The target is the response regulatory domain-containing protein from Parcubacteria group.

Target sequence: MKAFIIEDERMLLTALTAEFKKRGWEVVSAADGAEALALIRRRFQAHVVVLDLVLPKVDGFEVLRVLKGDPLLRKIPVVVLTNLSDETTIAAIVTAGGTDYMVKADYSLKETVGKIIEIAQRPKLNGEIKSQKPK

Starting binder, 79 residues: SEEERKERILELGVEIYNLLFRIARVIAKSGLMTQREASAIARKIFREIMREYGDNEEALKEVIEILAKILEAAEKANQ

Co-folded model of the target and the binder:
């Protein structure tokens, strides 16, 4: 199983990568939107994409639109993992084709990765955004 | 071991990140600034904390205690 993590905060990227690897996952990562798009164009293979919306160079909405605009790529689940939670942001995610959305600050590291793995392993449903909250 | 220590520091760093962004969300809900503005400030503060204290496990624990108290006070002020 392989996760593609797109996150510009180095500390968080390192923490997410370590936790996925502890669970037996491989990780490919990009620290900005331009690097992310370059990797996407190289026929990358991933079982889930973890995408921050606030990225340098190319923002995460553009990356999301590219992933969801391609008939083959849109089959890959994308979990938007961001600290933006306002209604305008949620509407923009839905418009770009996003289906899964998590607020970073609402989850521990282990909860975040556990929920992303759960999303990656579910059968896909038609594209409603789901806000994930720990109980 | 040094590897276990690095893991503990990473977990503390994520906890600090989460506390800062929860505080930012409370500030944004107050109407003082947008969530993007508050998040940018939180990111800047996070990076300064980790730059200054990122190898000091005990200092990071103290930062967590301080941020948790700030968050609790900010949440109460919204009641």
């Amino acid at each position: 199983m392989k996760a593609f993590i797109i996150e510009d905060e180095r500390m968080l990227l390192t923490a997410l990568t370590a936790e996925f690897k502890k669970r037996g996952w491989e990780v490919v990562s990009a620290a900005d939107g331009a690097e992310a798009l370059a990797l996407i164009r190289r026929r990358f293979q991933a079982h889930v994409v973890v995408l921050d919306l606030v990225l340098p160079k190319v923002d995460g909405f553009e990356v999301l639109r590219v992933l969801k605009g391609d008939p083959l790529l849109r089959k890959i689940p994308v979990v938007v993992l961001t600290n933006l939670s306002d209604e305008t942001t949620i509407a923009a995610i839905v418009t770009a084709g996003g289906t899964d959305y998590m607020v970073k600050a609402d989850y521990s590291l282990k909860e975040t990765v556990g929920k992303i793995i759960e999303i990656a392993q579910r059968p896909k449903l038609n594209g409603e955004i789901k806000s994930q909250k720990p109980k | 071991s040094e590897e276990e220590r690095k893991e503990r520091i990473l977990e503390l760093g994520v906890e600090i990140y989460n506390l800062l962004f929860r505080i930012a969300r409370v500030i944004a809900k107050s109407g003082l600034m947008t969530q993007r503005e508050a998040s940018a400030i939180a990111r800047k503060i996070f990076r300064e904390i980790m730059r200054e204290y990122g190898d000091n496990e005990e200092a990071l624990k103290e930062v967590i205690e301080i941020l948790a108290k700030i968050l609790e006070a900010a949440e109460k002020a919204n009641q």

Every structure and every binding outcome below was computed, with binding judged from modelled complexes and how well their interfaces scored; nothing was measured.

## K6R/Y17H/Q35L

The first variant carried three swaps. K6, on the binder's helix 1, had no steady contact with the target. Y17, also on helix 1, packed against the target's L12 and K104 and hydrogen-bonded to N83 and K104. Q35, on helix 2, hydrogen-bonded to S85 and to the backbone of N83 and S85, in a target loop.

Set against the starting design, this variant was predicted to be a stronger binder of the target, so it became the working design. H17 kept the packing on L12 and K104 without the tyrosine's hydrogen bonds. L35 exchanged polar contacts for packing on L84, and R6 still touched nothing steadily. One plausible reason for the gain is that a nonpolar side chain suits the nonpolar L84, though the three swaps were not separated.

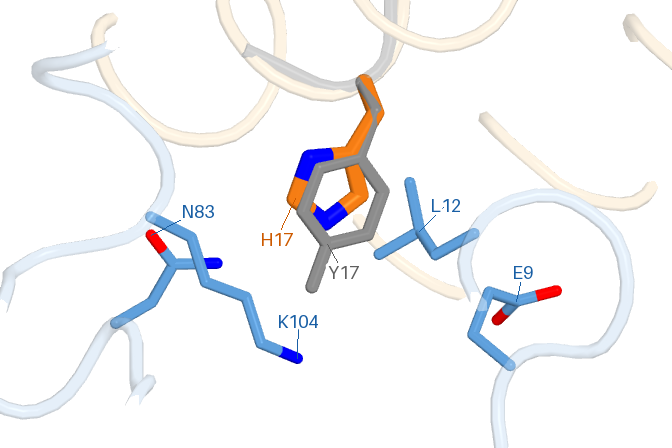
Close-up of Y17H, with the old side chain in gray, the new one in orange and the target's E9, L12, N83 and K104 in blue. These views use one predicted model apiece and draw its polar contacts as dashes; the discussion ignores those that don't recur across predictions.

## E11D/H17Y/F21A/I64V

Three of these swaps sat on helix 1. E11 formed a salt bridge with the target's K110, H17 packed on L12 and K104, and F21 packed on N83. I64, on helix 3, had no steady target contact.

Together, the four swaps were predicted to produce looser binding than the working design, which stayed as it was. D11 lost the salt bridge and only grazed L109. Y17 regained a hydrogen bond to K104, while A21 made slight contact with N83 and A105. Elsewhere, V14 lost its packing on L109 and R47 its packing on E9, although L35 added contact with S85. The shorter side chains at 11 and 21 probably gave up more than the tyrosine returned.

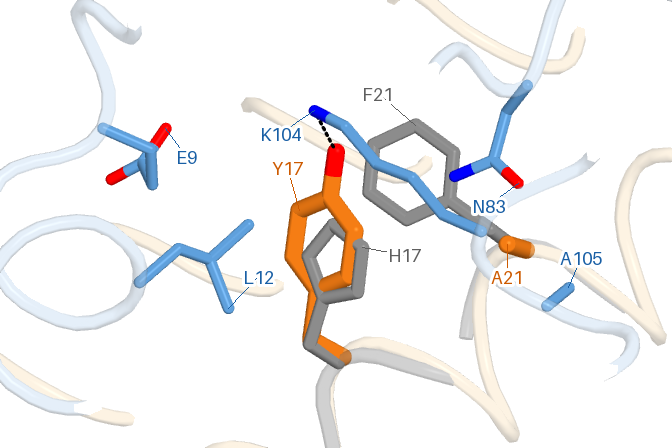
Close-up of H17Y and F21A, with the target's L12, N83, K104, A105 and E9.

## V14I/L35E/F46M

V14, on helix 1, packed on the target's L109. L35, on helix 2, packed on L84, and F46, further along the same helix, packed on E9 and M11.

For this variant, predicted target affinity versus the working design was far lower, and the swaps were dropped. I14 turned to M11, L12 and A15 instead of L109. E35 still packed on L84 and gained hydrogen bonds to S85 and to the backbone of S85 and D86, but its negative charge lay close to that of D86. M46 made only light contact with E9 and M11. H17, R43 and R47 each lost a contact too. Repulsion between E35 and D86 may have contributed, but three swaps came together.

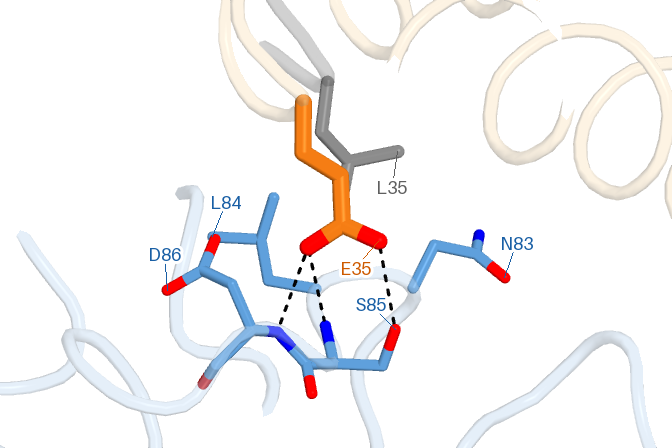
Close-up of L35E, with the target's N83, L84, S85 and D86.

## K44P

This was a single swap. K44 sat on helix 2 and had no steady contact with the target.

With the working design as the baseline, K44P was predicted to raise affinity for the target, and it was carried forward. P44 did not touch the target either, and the neighboring R43 lost a salt bridge with E9. The contacts therefore do not explain the gain. It is a surprising one, because proline is usually a poor fit within a helix.

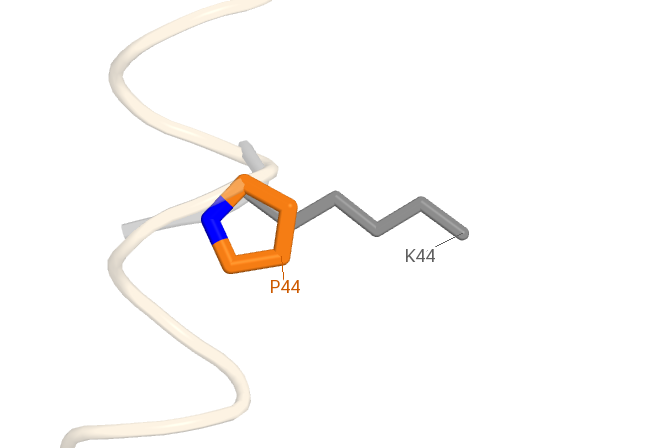
Close-up of K44P; no target residue is close enough to be drawn.

## I23K/K69E/A74L

None of these positions touched the target steadily. I23 was on helix 1, while K69 and A74 were on helix 3.

Set against the working design, this variant was predicted to be an equivalent binder of the target, and it was not adopted. K23, E69 and L74 made no steady target contact either. Even two changes of charge left the prediction level, which fits positions that lie away from the interface.

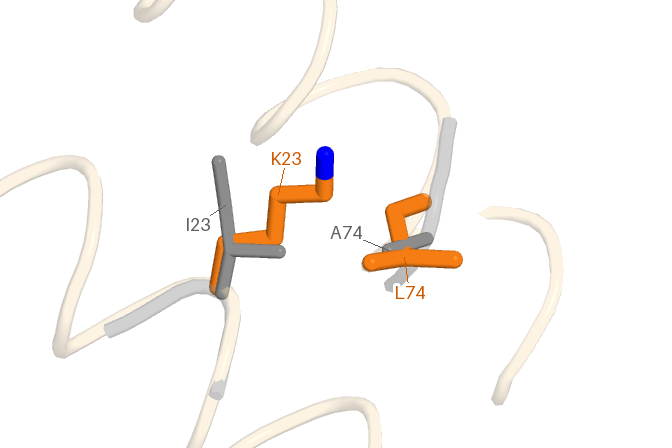
Close-up of I23K and A74L; no target residue is close enough to be drawn.

## R25T

Another single swap, this time at the interface. R25, on helix 1, formed a salt bridge with the target's D106.

R25T in the binder was predicted to produce much looser binding than the working design, which was kept. T25 had no steady target contact. Threonine is uncharged and shorter than arginine, so it could not replace the salt bridge. Because nothing else changed, the predicted loss belongs to this position alone.

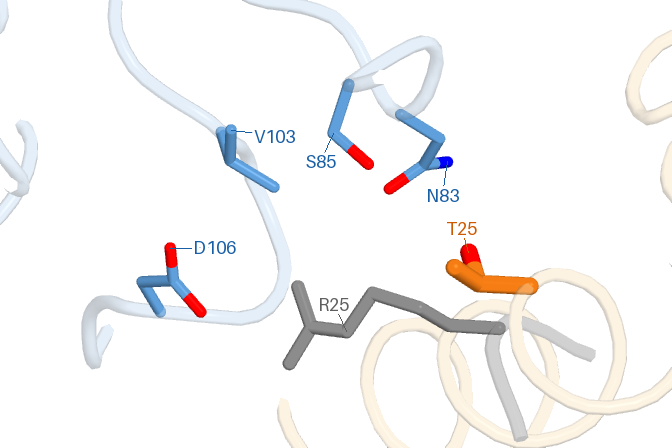
Close-up of R25T, with the target's N83, S85, V103 and D106.

## L35Y/R36Y/R43Y

All three swaps put a tyrosine on helix 2. L35 packed on the target's L84 and S85, R36 made slight contact with V54 and L84, and R43 formed a salt bridge with D8.

Predicted target affinity versus the working design was far lower, so the variant was set aside. Y35 packed on N83 and hydrogen-bonded to its backbone, Y36 lost steady contact, and Y43 hydrogen-bonded to N83. K29 gained a salt bridge with E87, but R47 lost its own with D8. A likely factor is that tyrosine, being neutral, could not replace R43's positive charge beside the acidic D8. The share of each swap is unknown.

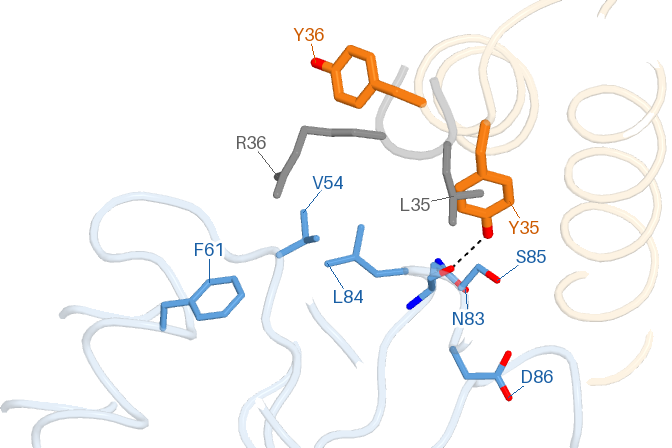
Close-up of L35Y and R36Y, with the target's V54, F61, N83, L84, S85 and D86.

## N18S/L35I/F46Y

N18, on helix 1, packed on the target's A105 and hydrogen-bonded to the backbone of Y107. On helix 2, L35 packed on L84 and S85, and F46 on E9 and M11.

With the working design as the baseline, these swaps together were predicted to lower affinity for the target by a wide margin, and none was kept. S18 hydrogen-bonded to the backbone of A105 instead of Y107. I35 packed on D86 rather than L84 and S85, Y46 kept E9 but lost M11, and H17 lost a hydrogen bond to N83. Serine is smaller than asparagine, which may explain the lost contact with Y107. The variant cannot say which swap cost most.

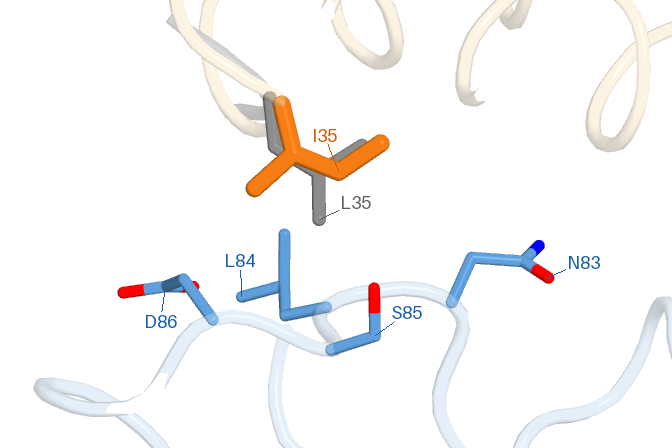
Close-up of L35I, with the target's N83, L84, S85 and D86.

## V63I

V63 sat on helix 3 and had no steady contact with the target. This swap was tried alone.

Set against the working design, the V63I variant was predicted to be an equivalent binder of the target, and it was not carried forward. I63 made no steady target contact either. Exchanging one nonpolar side chain for a slightly larger one, away from the target, would be expected to change little.

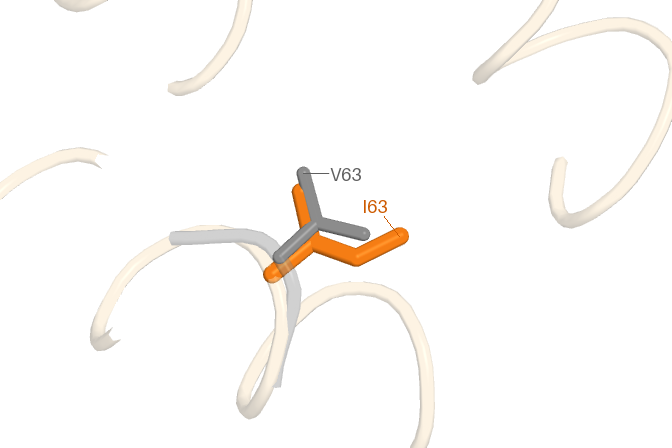
Close-up of V63I; no target residue is close enough to be drawn.

## E7H/E11S/R22D

All three swaps fell on helix 1. E7 formed a salt bridge with the target's K22, E11 formed one with K110, and R22 packed on A105.

Together they were predicted to produce looser binding than the working design, which remained in place. H7 turned to A18 and E19, packing on both and hydrogen-bonding to E19. S11 only grazed L109, and D22 sat near D106, another negative charge. The plainest inference is that two acids facing target lysines had been lost while a new acid faced an acid, though the three effects cannot be divided.

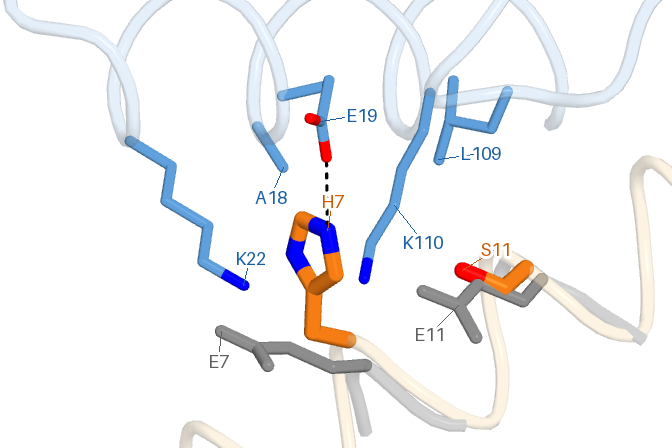
Close-up of E7H and E11S, with the target's A18, E19, K22, L109 and K110.

## H17Q/R22L/L35I

H17 packed on the target's L12 and K104 and hydrogen-bonded to N83. R22, also on helix 1, packed on A105. L35, on helix 2, packed on L84 and S85.

For this variant, predicted target affinity versus the working design was far lower, and it was not adopted. Q17 made only light contact with E9 and L12, and I35 only light contact with N83, L84 and D86. L22 still packed on A105. Glutamine has no aromatic ring, which may be why the packing at 17 faded. L35I had also been part of an earlier, much weaker variant, but both times it had company.

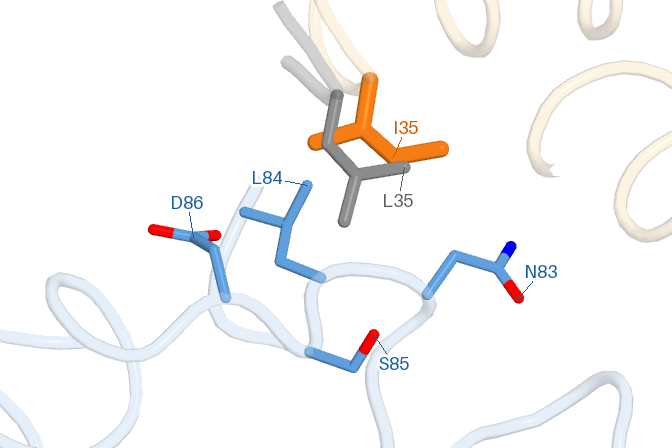
Close-up of L35I, with the target's N83, L84, S85 and D86.

## E7Q/F21Y/R25Y

Again all three positions were on helix 1. E7 formed a salt bridge with the target's K22, F21 packed on N83, and R25 formed a salt bridge with D106.

With the working design as the baseline, this combination was predicted to lower affinity for the target greatly, and it was dropped. Q7 hydrogen-bonded to E19 instead of pairing with K22. Y21 still packed on N83, while Y25 made only slight contact with S85. The lost charge at 25 is a reasonable suspect, since R25T alone had also brought a large predicted drop.

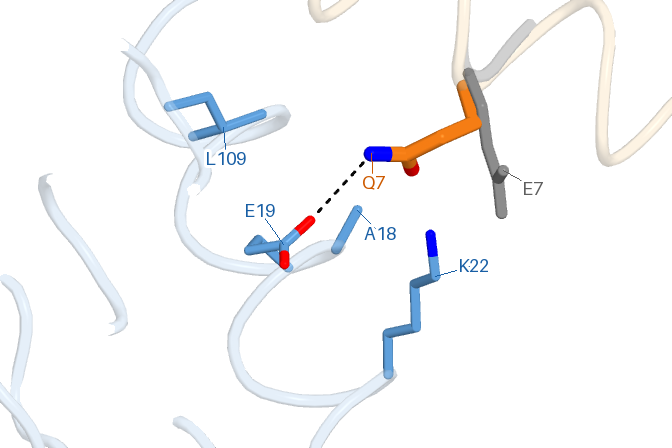
Close-up of E7Q, with the target's A18, E19, K22 and L109.

## V14R/R25E/R36H

V14 packed on the target's L109 and R25 formed a salt bridge with D106, both from helix 1. R36, on helix 2, made slight contact with V54 and L84.

Set against the working design, this variant was predicted to be a much weaker binder of the target, and the working design stood. The model could not place the binder on the target with confidence, so no new contacts can be read for R14, E25 or H36. Reversing the charge at 25, opposite the negative D106, probably hurt, but the swaps at 14 and 36 may have added to the loss.

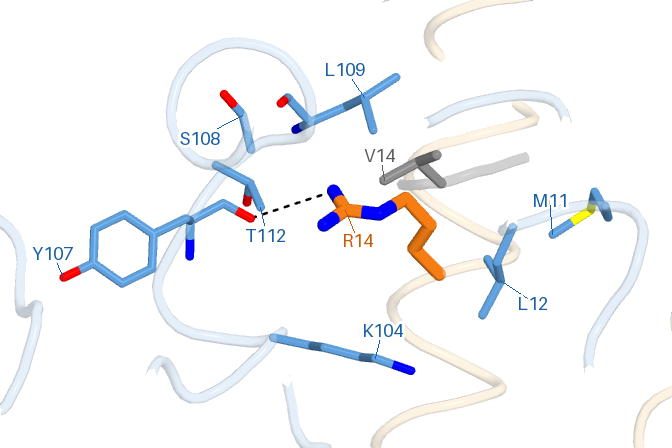
Close-up of V14R, with the target's M11, L12, K104, Y107, S108, L109 and T112.

## E7I/R47E/M50S

E7, on helix 1, formed a salt bridge with the target's K22. On helix 2, R47 formed salt bridges with D8 and E9 and also packed on E9, while M50 made slight contact with M11.

These swaps were predicted to produce looser binding than the working design, and they were not carried forward. I7 had no steady target contact. E47 still packed on E9 but now placed like charges close together, S50 made only slight contact with M11, and R43 gained packing on E9. The lost salt bridges are a likely cause, though the swaps were not tested apart.

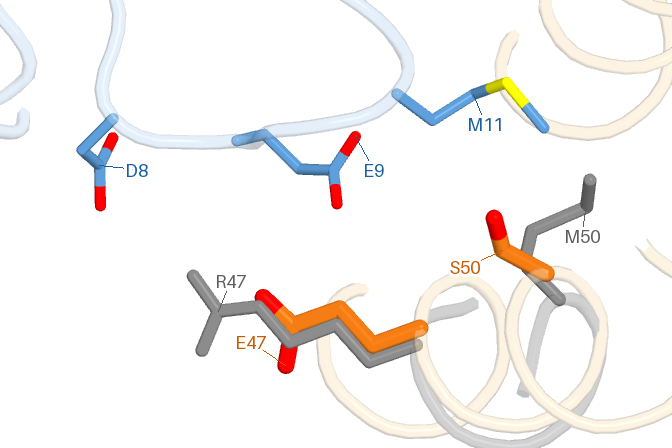
Close-up of R47E and M50S, with the target's D8, E9 and M11.

## L10H/I23M/S39N/V63I

L10, on helix 1, packed on the target's T14 and A15. S39, on helix 2, made slight contact with L84. I23 and V63 had no steady target contact.

Predicted target affinity versus the working design was higher, so all four swaps were carried forward. H10 packed on A15 only. N39 hydrogen-bonded to the backbone of N83, and E7 added packing on K22. M23 and I63 still touched nothing steadily. Asparagine's larger polar side chain offers a plausible reason for the new contact at 39. V63I alone had been level, so the gain more likely came from the other swaps, which were not separated.

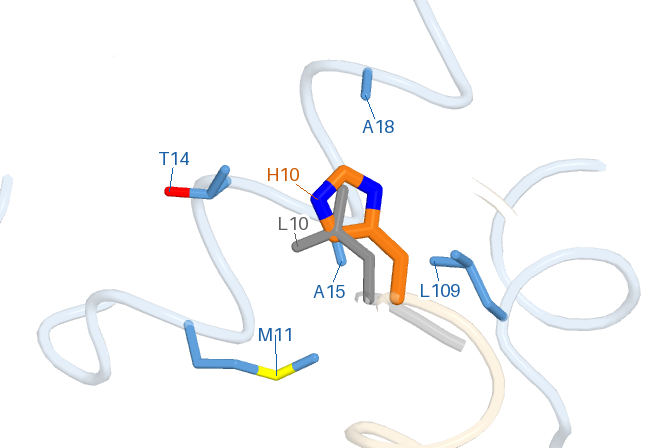
Close-up of L10H, with the target's M11, T14, A15, A18 and L109.

## F21Y/F46H/R47E

F21, on helix 1, packed on the target's N83. On helix 2, F46 packed on E9 and M11, and R47 formed salt bridges with D8 and E9 and packed on E9.

With the working design as the baseline, this variant was predicted to keep affinity for the target about level, and it was not adopted. Y21 kept N83 and gained a hydrogen bond to E9. H46 kept M11 but lost E9, and E47 had no steady target contact. R43 packed on E9 and hydrogen-bonded to the backbone of D8. These new polar contacts may have offset the lost salt bridges.

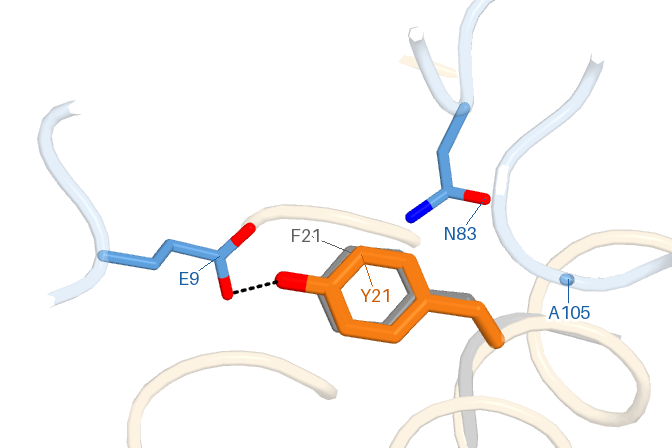
Close-up of F21Y, with the target's E9, N83 and A105.

## The overall best

The best design was the one carrying L10H/I23M/S39N/V63I on top of K44P and K6R/Y17H/Q35L. It was predicted to bind far more strongly than the starting design, with a confidently modelled interface.

Best binder sequence: SEEERRERIHELGVEIHNLLFRMARVIAKSGLMTLREANAIARPIFREIMREYGDNEEALKEIIEILAKILEAAEKANQ

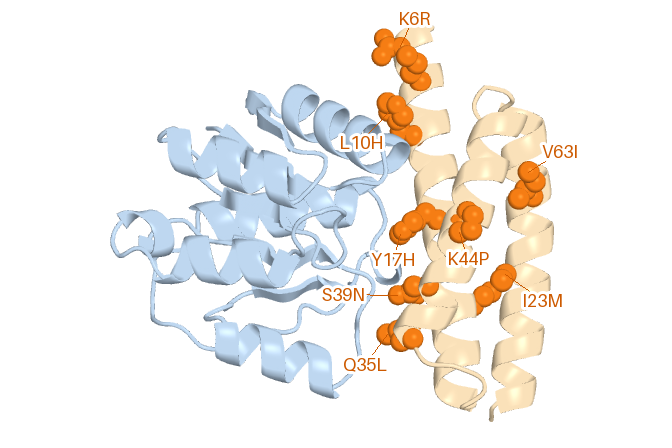
The whole final complex, with the target in pale blue, the binder in pale orange and the side chains that differ from the start as orange spheres.

## What this target wants from a binder

The predictions favor matching the target's charges along helix 1. Position 25 is the clearest case: it wants arginine facing D106, since threonine alone brought a large predicted loss, and tyrosine and glutamate fell in company. Positions 7 and 11 favor glutamate opposite K22 and K110; every replacement there came in a weaker variant, though never alone.

Leucine suits position 35, beside L84. Glutamate, tyrosine and isoleucine there all appeared in much weaker variants, again in company. Position 17 favors histidine over tyrosine or glutamine, position 14 favors valine, and position 18 favors asparagine, with the same caution. Position 21 seems to want an aromatic ring, since tyrosine was tolerated once and alanine came with a loss. Asparagine at 39 arrived with a gain it may have helped to produce.

On helix 2, arginines at 43 and 47 suit the acidic D8 and E9, but the case for 47 is softer: glutamate there came once with a loss and once with a level result. Position 46 is also unsettled, because histidine was tolerated while methionine and tyrosine fell in company.

What the predictions advise against is removing the positive charge facing D106, or placing acids near D86 or D106. Positions away from the interface mostly matter little, yet K44P raised the prediction alone, for reasons the contacts do not show.